Side-chain chemistry at a nanobody interface with a bacterial Dps protein

A helical surface rich in carboxylates poses an awkward chemical problem, because every charge that a binder buries must be compensated for the water it loses. The site studied here, on the bacterial DNA starvation/stationary phase protection protein (Dps), mixed aspartates and glutamate with basic side chains and small hydrophobic patches. All structures were computed, and each effect described below reflects how a predicted interface was rated, with nothing measured.

Target sequence: MSVAEAPAPSAVQDTETAAELQPTLVELIALSLMAKQAHWNVTGPFFRPLHQHFDEIADAARGWADDVAERLEAIGVAADGRAPTVVTTSGLSPMPEGKLDGPTAVSLVTDRMAEIAHRVRHRVRQLDDSDLLSQDVLIEVARGLEKHLWMLREQLTRP

Starting nanobody sequence: QVQLVESGGGSVQAGGSLRLSCAASGRTDSLGSMAWFRQAPGKERENVAVIYLETGRTYYAESVKGRFTISRDNAKNTVYLQMNSLKPEDTAVYYCAARDVLRGGGKRPDRYAYWGQGTQVTVSS

This is the structural model for those sequences.
């Protein structure tokens, strides 16, 4: 004989968790588009390594977005990755139109990734005492973002 | 780079068990996850299980959930797949794979840069 119990406190926790995961999802979708824009439009003597690296960032962001979206679904929250949602809620400056020289492309992508990495680190801390499984997903994202940032920042370092 | 060596494959009757091992060596400090994939003849390679190395979080394909367990021994850089209640449908070549933290999407084979040579698992009825 089972008893239908009121939902456990996890329903409140799931709402709090979604408030951290959903913004991360839209920011990663936006990053994937921004990285592709740089991938297509970068010019200059370091074209090939930058062209490849921006594509790697775009692919990584798509993979992380999928991880975050599936975690949202796992806690019973519909992920919202629709283009209007991304545009209106990501809070990231758009990439400029047209061709980009190497240093400009690197600076633009670096600035946007750094903003996302900062926000994700904060969200990791917000999940410390609540949803450790979701925290784990965001820790993976943060580790990846920070390693890419290191690589991009080295492109801006002068010998 | 990273080298992966699988072991533990073989033949077993339905209902039996096998334990696969995957030893990782080389530059393992940047790995985000290790995983087992399998490929039956004429089918696409599919994810079986993932372990995320920072926290030990695991994922299982629905078809193996409750029967297979992925685990690790950090001291030896070894990942295991304990396969219980095996079915003929589990017959496949099993591959160990490793993904760098620079790549997202730990369930997707195209995100894994390092692969073992594969080990055959055959489950007879």
């Amino acid at each position: 004989m089972s008893v239908a119990e009121a939902p456990a406190p996890s329903a409140v926790q799931d709402t709090e968790t979604a408030a951290e995961l959903q913004p991360t999802l839209v920011e990663l979708i936006a990053l994937s588009l921004m990285a592709k824009q740089a991938h297509w439009n970068v010019t200059g003597p370091f074209f090939r390594p930058l062209h490849q690296h921006f594509d790697e960032i775009a692919d990584a962001a798509r993979g992380w977005a999928d991880d975050v979206a599936e975690r949202l679904e796992a806690i019973g929250v519909a992920a919202d990755g629709r283009a209007p949602t991304v545009v209106t809620t990501s809070g990231l400056s758009p990439m400029p139109e047209g061709k980009l020289d190497g240093p400009t492309a690197v600076s633009l992508v670096t600035d946007r990734m750094a903003e996302i990495a900062h926000r994700v680190r904060h969200r990791v801390r917000q999940l410390d005492d609540s949803d450790l499984l979701s925290q784990d997903v965001l820790i993976e994202v943060a580790r990846g973002l920070e390693k890419h940032l290191w690589m991009l920042r080295e492109q801006l370092t002068r010998p | 780079q990273v080298q992966l060596v699988e072991s533990g494959g073989g033949s077993v009757q339905a209902g039996g068990s096998l334990r696969l091992s995957c030893a990782a060596s080389g530059r393992t400090d940047s790995l985000g996850s290790m995983a087992w994939f399998r490929q039956a003849p004429g089918k696409e390679r599919e994810n079986v299980a993932v372990i995320y190395l920072e926290t030990g979080r695991t994922y299982y394909a629905e078809s193996v959930k409750g029967r297979f367990t992925i685990s690790r021994d950090n001291a030896k850089n070894t990942v295991y797949l304990q396969m219980n209640s095996l079915k003929p449908e589990d017959t496949a070549v099993y591959y160990c794979a490793a993904r760098d933290v620079l790549r997202g999407g730990g369930k997707r084979p195209d995100r894994y840069a390092y692969w073992g040579q594969g080990t055959q698992v055959t489950v007879s009825s």

Residues were numbered sequentially along each chain, without an antibody numbering scheme. In the starting model, the binder's CDR2 lay against target D136, E140 and R143, while CDR3 reached from target G144, K147 and H148 across to G63 and D67. Each design was made by substitution in the template, the best nanobody up to that point, and compared with it.

T55→N, in CDR2, was predicted to diminish binding. The threonine had rested against target D136 and hydrogen-bonded to it, whereas the variant could not be placed reliably. Asparagine also donates hydrogen bonds, so the shorter, branched shape of threonine may have mattered. T55 was kept.

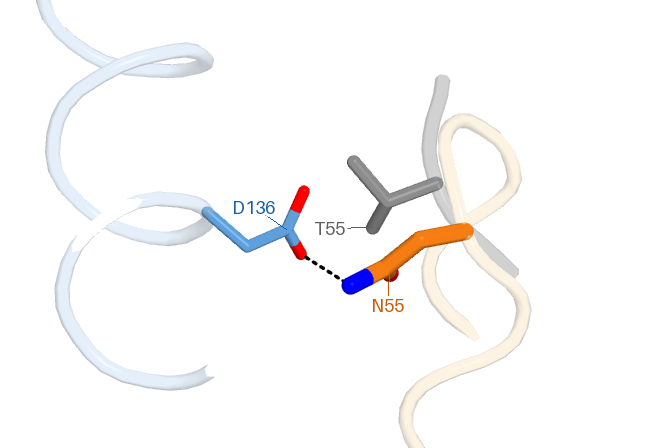
T55→N beside target D136, with the old side chain in gray, the new one in orange and target residues in blue. The close-ups each come from a single predicted structure, whose polar contacts are dashed; only those that persist from model to model count as bonds in the text.

L31→F + R57→K underperformed in silico and was set aside. In CDR1, L31 had only grazed target R143, while R57 in CDR2 had lain against target D136 in a salt bridge. Lysine preserved that charge, but without a dependable model its effect could not be separated from that of the bulkier phenylalanine.

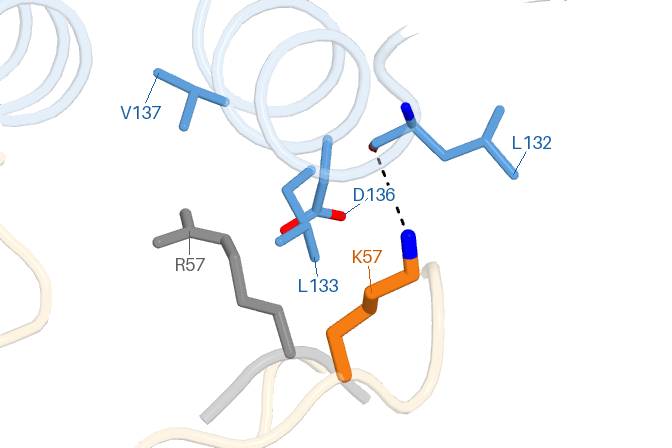
R57→K near target L132, L133, D136 and V137.

E54→Y + V101→I was predicted to bind better and became the template. In CDR2, the tyrosine gave up the glutamate's salt bridge with target R143 but stayed against that residue and also reached target I139. In CDR3, the isoleucine still met target R143 and K147, though no longer G144. Elsewhere, binder R103 and R111 gained salt bridges to target D59, and binder K107 lost its bridge to target E70. Broader nonpolar contact may have helped, although this design alone could credit neither substitution.

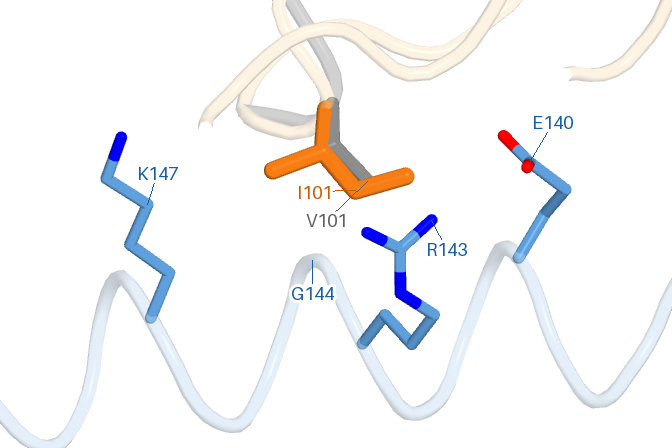
V101→I among target E140, R143, G144 and K147.

R103→S + G106→N, both in CDR3, outperformed that template in silico and replaced it. The serine surrendered the salt bridge to target D59 and merely brushed target A60 and W64, and binder R111 lost its D59 bridge too. Residue 106, previously just touching target D67, now made a backbone hydrogen bond to it. In CDR2, Y52 came against target D136, R57 hydrogen-bonded to target Q135, and Y59 met target L133. The pair seemed to seat the nanobody better overall.

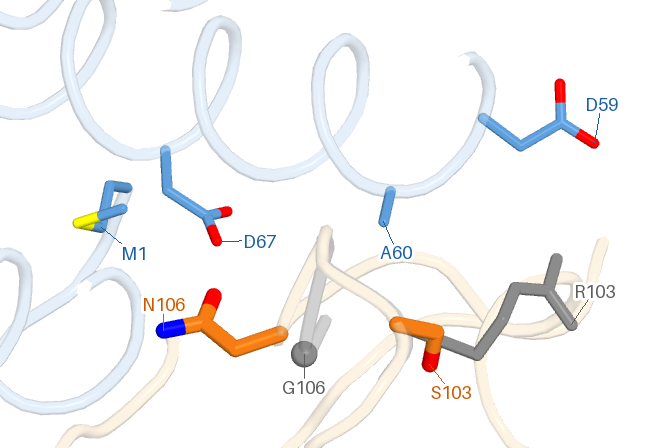
R103→S + G106→N with target M1, D59, A60 and D67.

R57→L was predicted to be tolerated, with no clear change, and the template stood. The arginine had contacted target L132, hydrogen-bonded to Q135 and formed a salt bridge with D136. Leucine instead lay against target L133 and D136, while binder Y59 lost its packing against D136. Nonpolar contact apparently made up for the missing polar bonds.

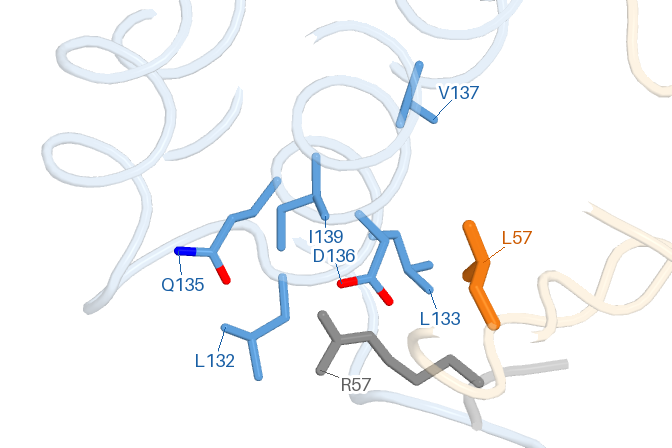
R57→L near target L132, L133, Q135 and D136.

R57→F + G104→T was expected to be a much weaker binder and gave no trustworthy pose. It removed the arginine's bonds to target Q135 and D136 and enlarged a CDR3 glycine that had skimmed target A60, G63, W64 and D67. Since leucine had been accepted at 57, lost charge was an unlikely sole cause; bulk at either position was more plausible.

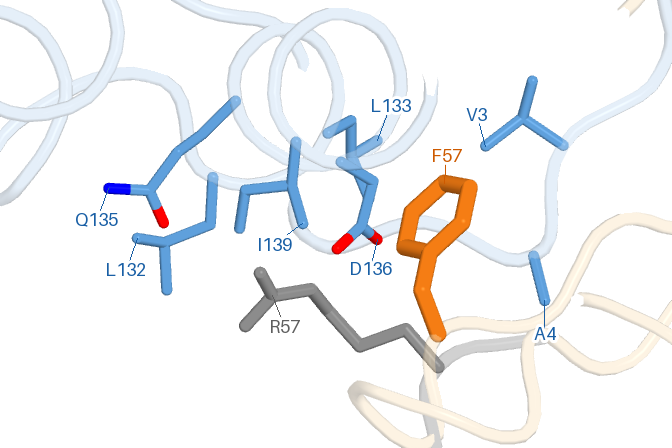
R57→F laid onto the earlier design's pose, near target L132, L133, Q135 and D136.

Y54→Q + G105→E was predicted to be severely damaging, and its placement was uncertain. The ring that had covered target I139 and R143 was gone. A carboxylate also appeared in CDR3 where the glycine backbone had hydrogen-bonded to target D67, which could have brought like charges together.

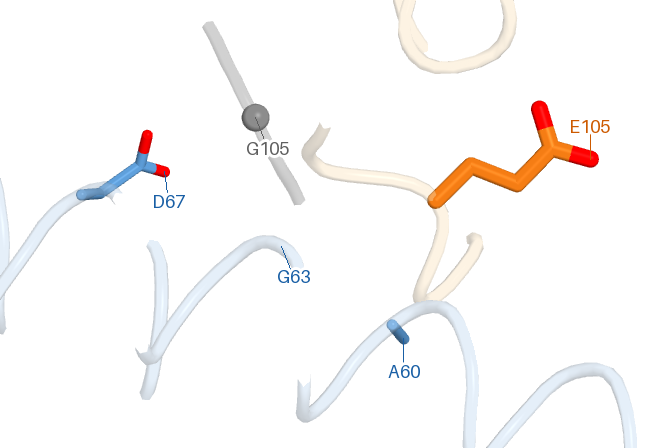
G105→E laid onto the earlier design's pose, beside target A60, G63 and D67.

R99→K + G105→H, both in CDR3, was predicted to bind far worse. R99 had formed a salt bridge with target E140, which lysine could in principle retain, and histidine put a ring where the glycine had approached target D67. Crowding at 105 was a possible cause, but no reliable complex was available to confirm it.

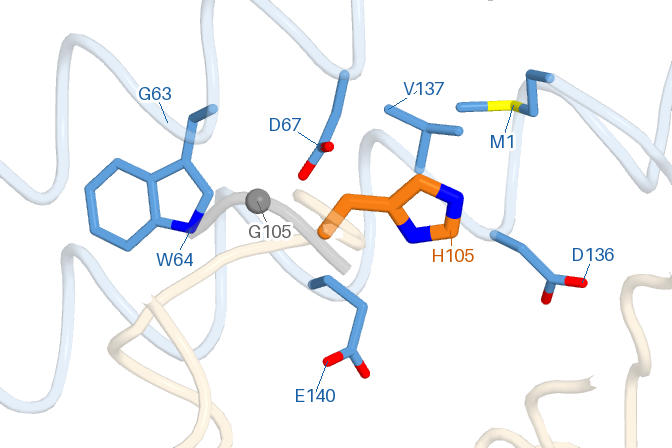
G105→H laid onto the earlier design's pose, near target G63, W64, D67 and E140.

T55→P + R57→G underperformed heavily in silico, leaving the binding mode unresolved. Both original side chains had bonded to target D136. Proline lacks the threonine hydroxyl and constrains the backbone, and glycine offers none of the packing of arginine or leucine, so CDR2 may have lost both grip and shape.

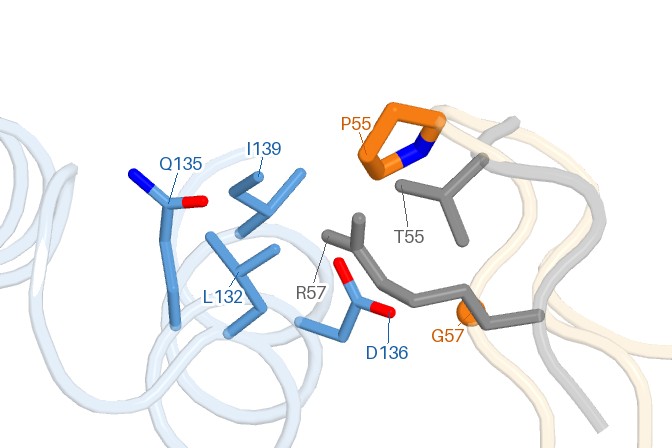
T55→P + R57→G with target L132, Q135, D136 and I139.

Y54→E, a return to the starting residue, was predicted to diminish binding. The salt bridge with target R143 came back, but contact with target I139 disappeared. Binder R57 also lost its hydrogen bond to target Q135, and binder Y59 lost both its contact with target L133 and its hydrogen bond to D136. This isolated substitution suggested that the ring was worth more than the ion pair, perhaps by positioning the rest of CDR2.

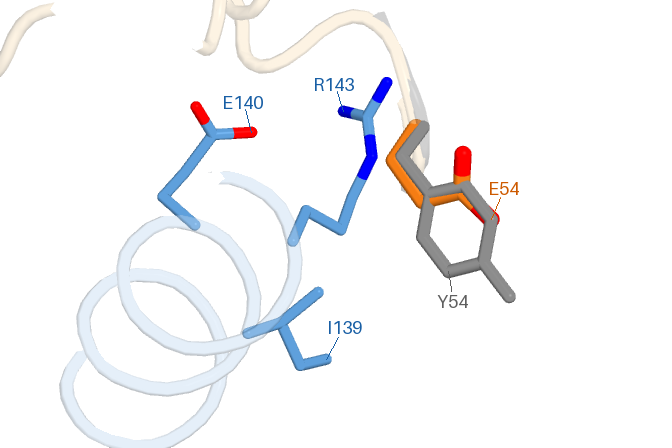
Y54→E beside target I139, E140 and R143.

For Y59→S + G104→L, predicted binding was far worse and no pose was convincing. The CDR2 tyrosine had lain against target L133 and D136 and hydrogen-bonded to the latter, a reach that serine was probably too short to match. Leucine meanwhile added bulk close to the target helix carrying G63 and W64. Either could have been responsible.

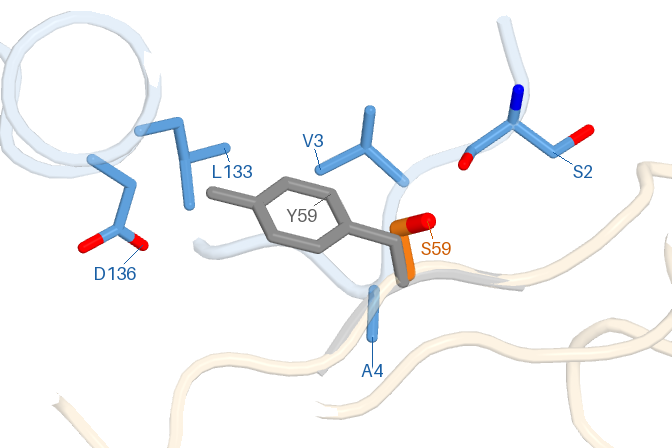
Y59→S laid onto the earlier design's pose, near target V3, L133 and D136.

I101→K + G105→S was expected to be a far weaker binder and could not be docked with confidence. The isoleucine had nestled against target E140, R143 and K147, so lysine introduced positive charge beside basic neighbours. Serine, though small, may also have disturbed the backbone approach of residue 105 to target D67.

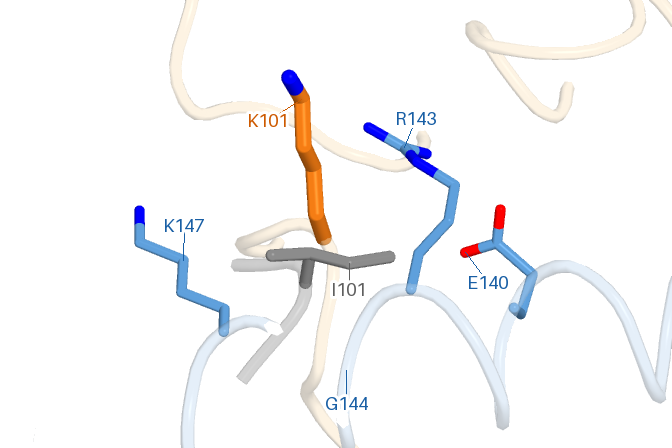
I101→K laid onto the earlier design's pose, among target E140, R143, G144 and K147.

G104→A + G105→E was predicted to diminish binding sharply, with no credible arrangement of the complex. These glycines had run along the target helix at G63 and D67, with G105 bonded to D67 through its backbone. Their repeated involvement in large losses suggested a close-fitting turn, although neither was ever changed alone.

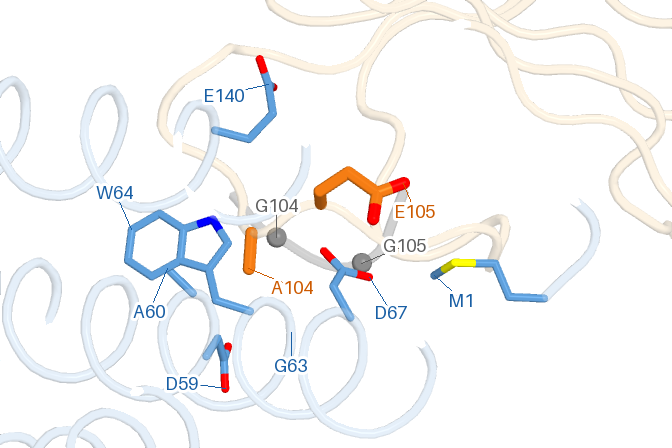
G104→A + G105→E laid onto the earlier design's pose, near target A60, G63, W64 and D67.

Y59→N + L102→F was predicted to be highly damaging, and the model did not settle on a position. Asparagine removed the ring that had met target L133 and D136. In CDR3, L102 had fitted against target K147, H148 and M151, with a backbone hydrogen bond to H148, and a rigid phenyl ring may have suited that space poorly. The individual effects remained unknown.

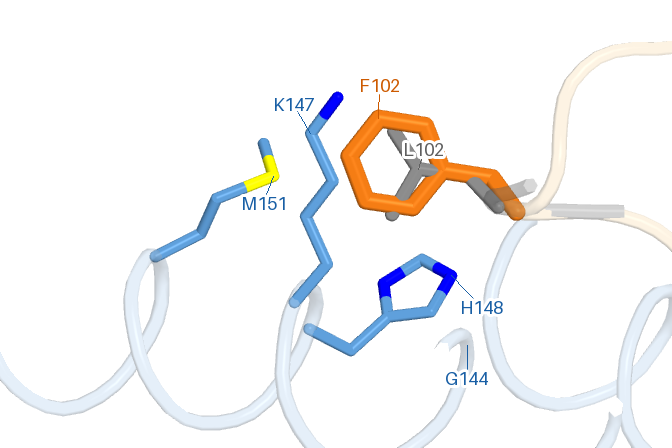
L102→F with target G144, K147, H148 and M151.

Y54→L underperformed in silico, so the tyrosine stayed. Leucine touched target R143 but missed I139, and binder R57 and Y59 lost the same contacts as they had with glutamate at 54. Hydrophobicity alone thus seemed insufficient, and the length and flat face of tyrosine probably mattered.

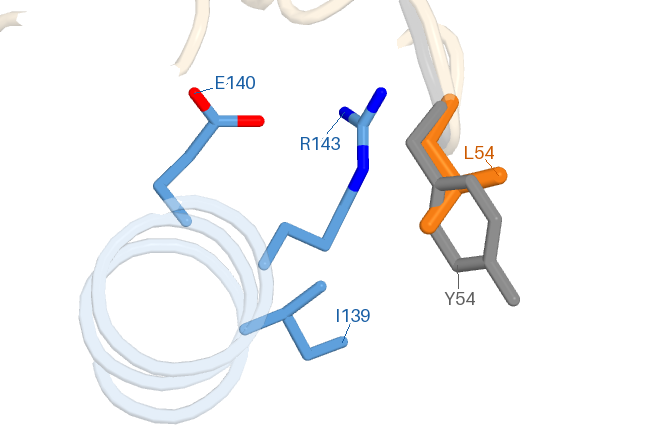
Y54→L beside target I139, E140 and R143.

R99→Y was predicted to boost binding greatly and was adopted. In place of the salt bridge with target E140, the tyrosine packed against target D67 and E140 and hydrogen-bonded to D67. The pose shifted, giving CDR1 a salt bridge from D29 to target K147 and hydrogen bonds from S33 to target E140. Binder I101 lost contact with E140, while binder N106 and R111 lost hydrogen bonds to target D67 and D59, respectively. A neutral ring spanning the acidic residues appeared to allow a better overall fit.

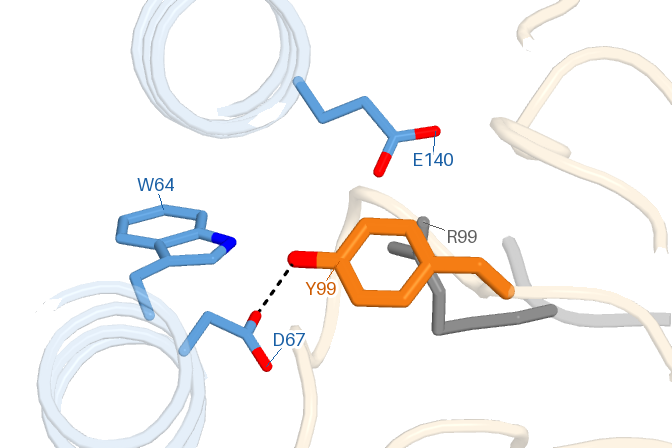
R99→Y with target W64, D67 and E140.

This design was the best overall. It carried E54→Y + R99→Y + V101→I + R103→S + G106→N and was predicted to bind far better than the starting nanobody, with a confidently modelled interface.

Final nanobody sequence: QVQLVESGGGSVQAGGSLRLSCAASGRTDSLGSMAWFRQAPGKERENVAVIYLYTGRTYYAESVKGRFTISRDNAKNTVYLQMNSLKPEDTAVYYCAAYDILSGGNKRPDRYAYWGQGTQVTVSS

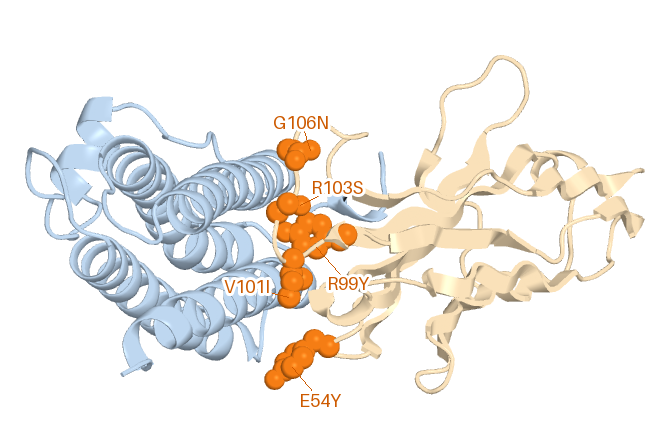
The whole final complex, with the target in pale blue, the binder in pale orange and side chains that differ from the start as orange spheres.

Taken together, the predictions favored tyrosine at binder position 54, spanning target I139 and R143, and at 99, between target D67 and E140, each in preference to a salt bridge. Charge still had a place, since in the final model binder R111 paired with target D67 and E140, and binder D29 with target K147. Around target L133 and D136, the favored arrangement was T55 as a hydrogen-bond donor, supported by Y52 and Y59, with either arginine or leucine at 57.

On evidence from paired substitutions only, the predictions also favored aliphatic residues at binder 101 and 102, against the target stretch from R143 to H148, and glycines at 104 and 105, beside target G63 and D67. They argued directly against asparagine at 55 and glutamate or leucine at 54, and more tentatively against shrinking Y59, charging 101, enlarging L102 or adding side chains to the glycine pair.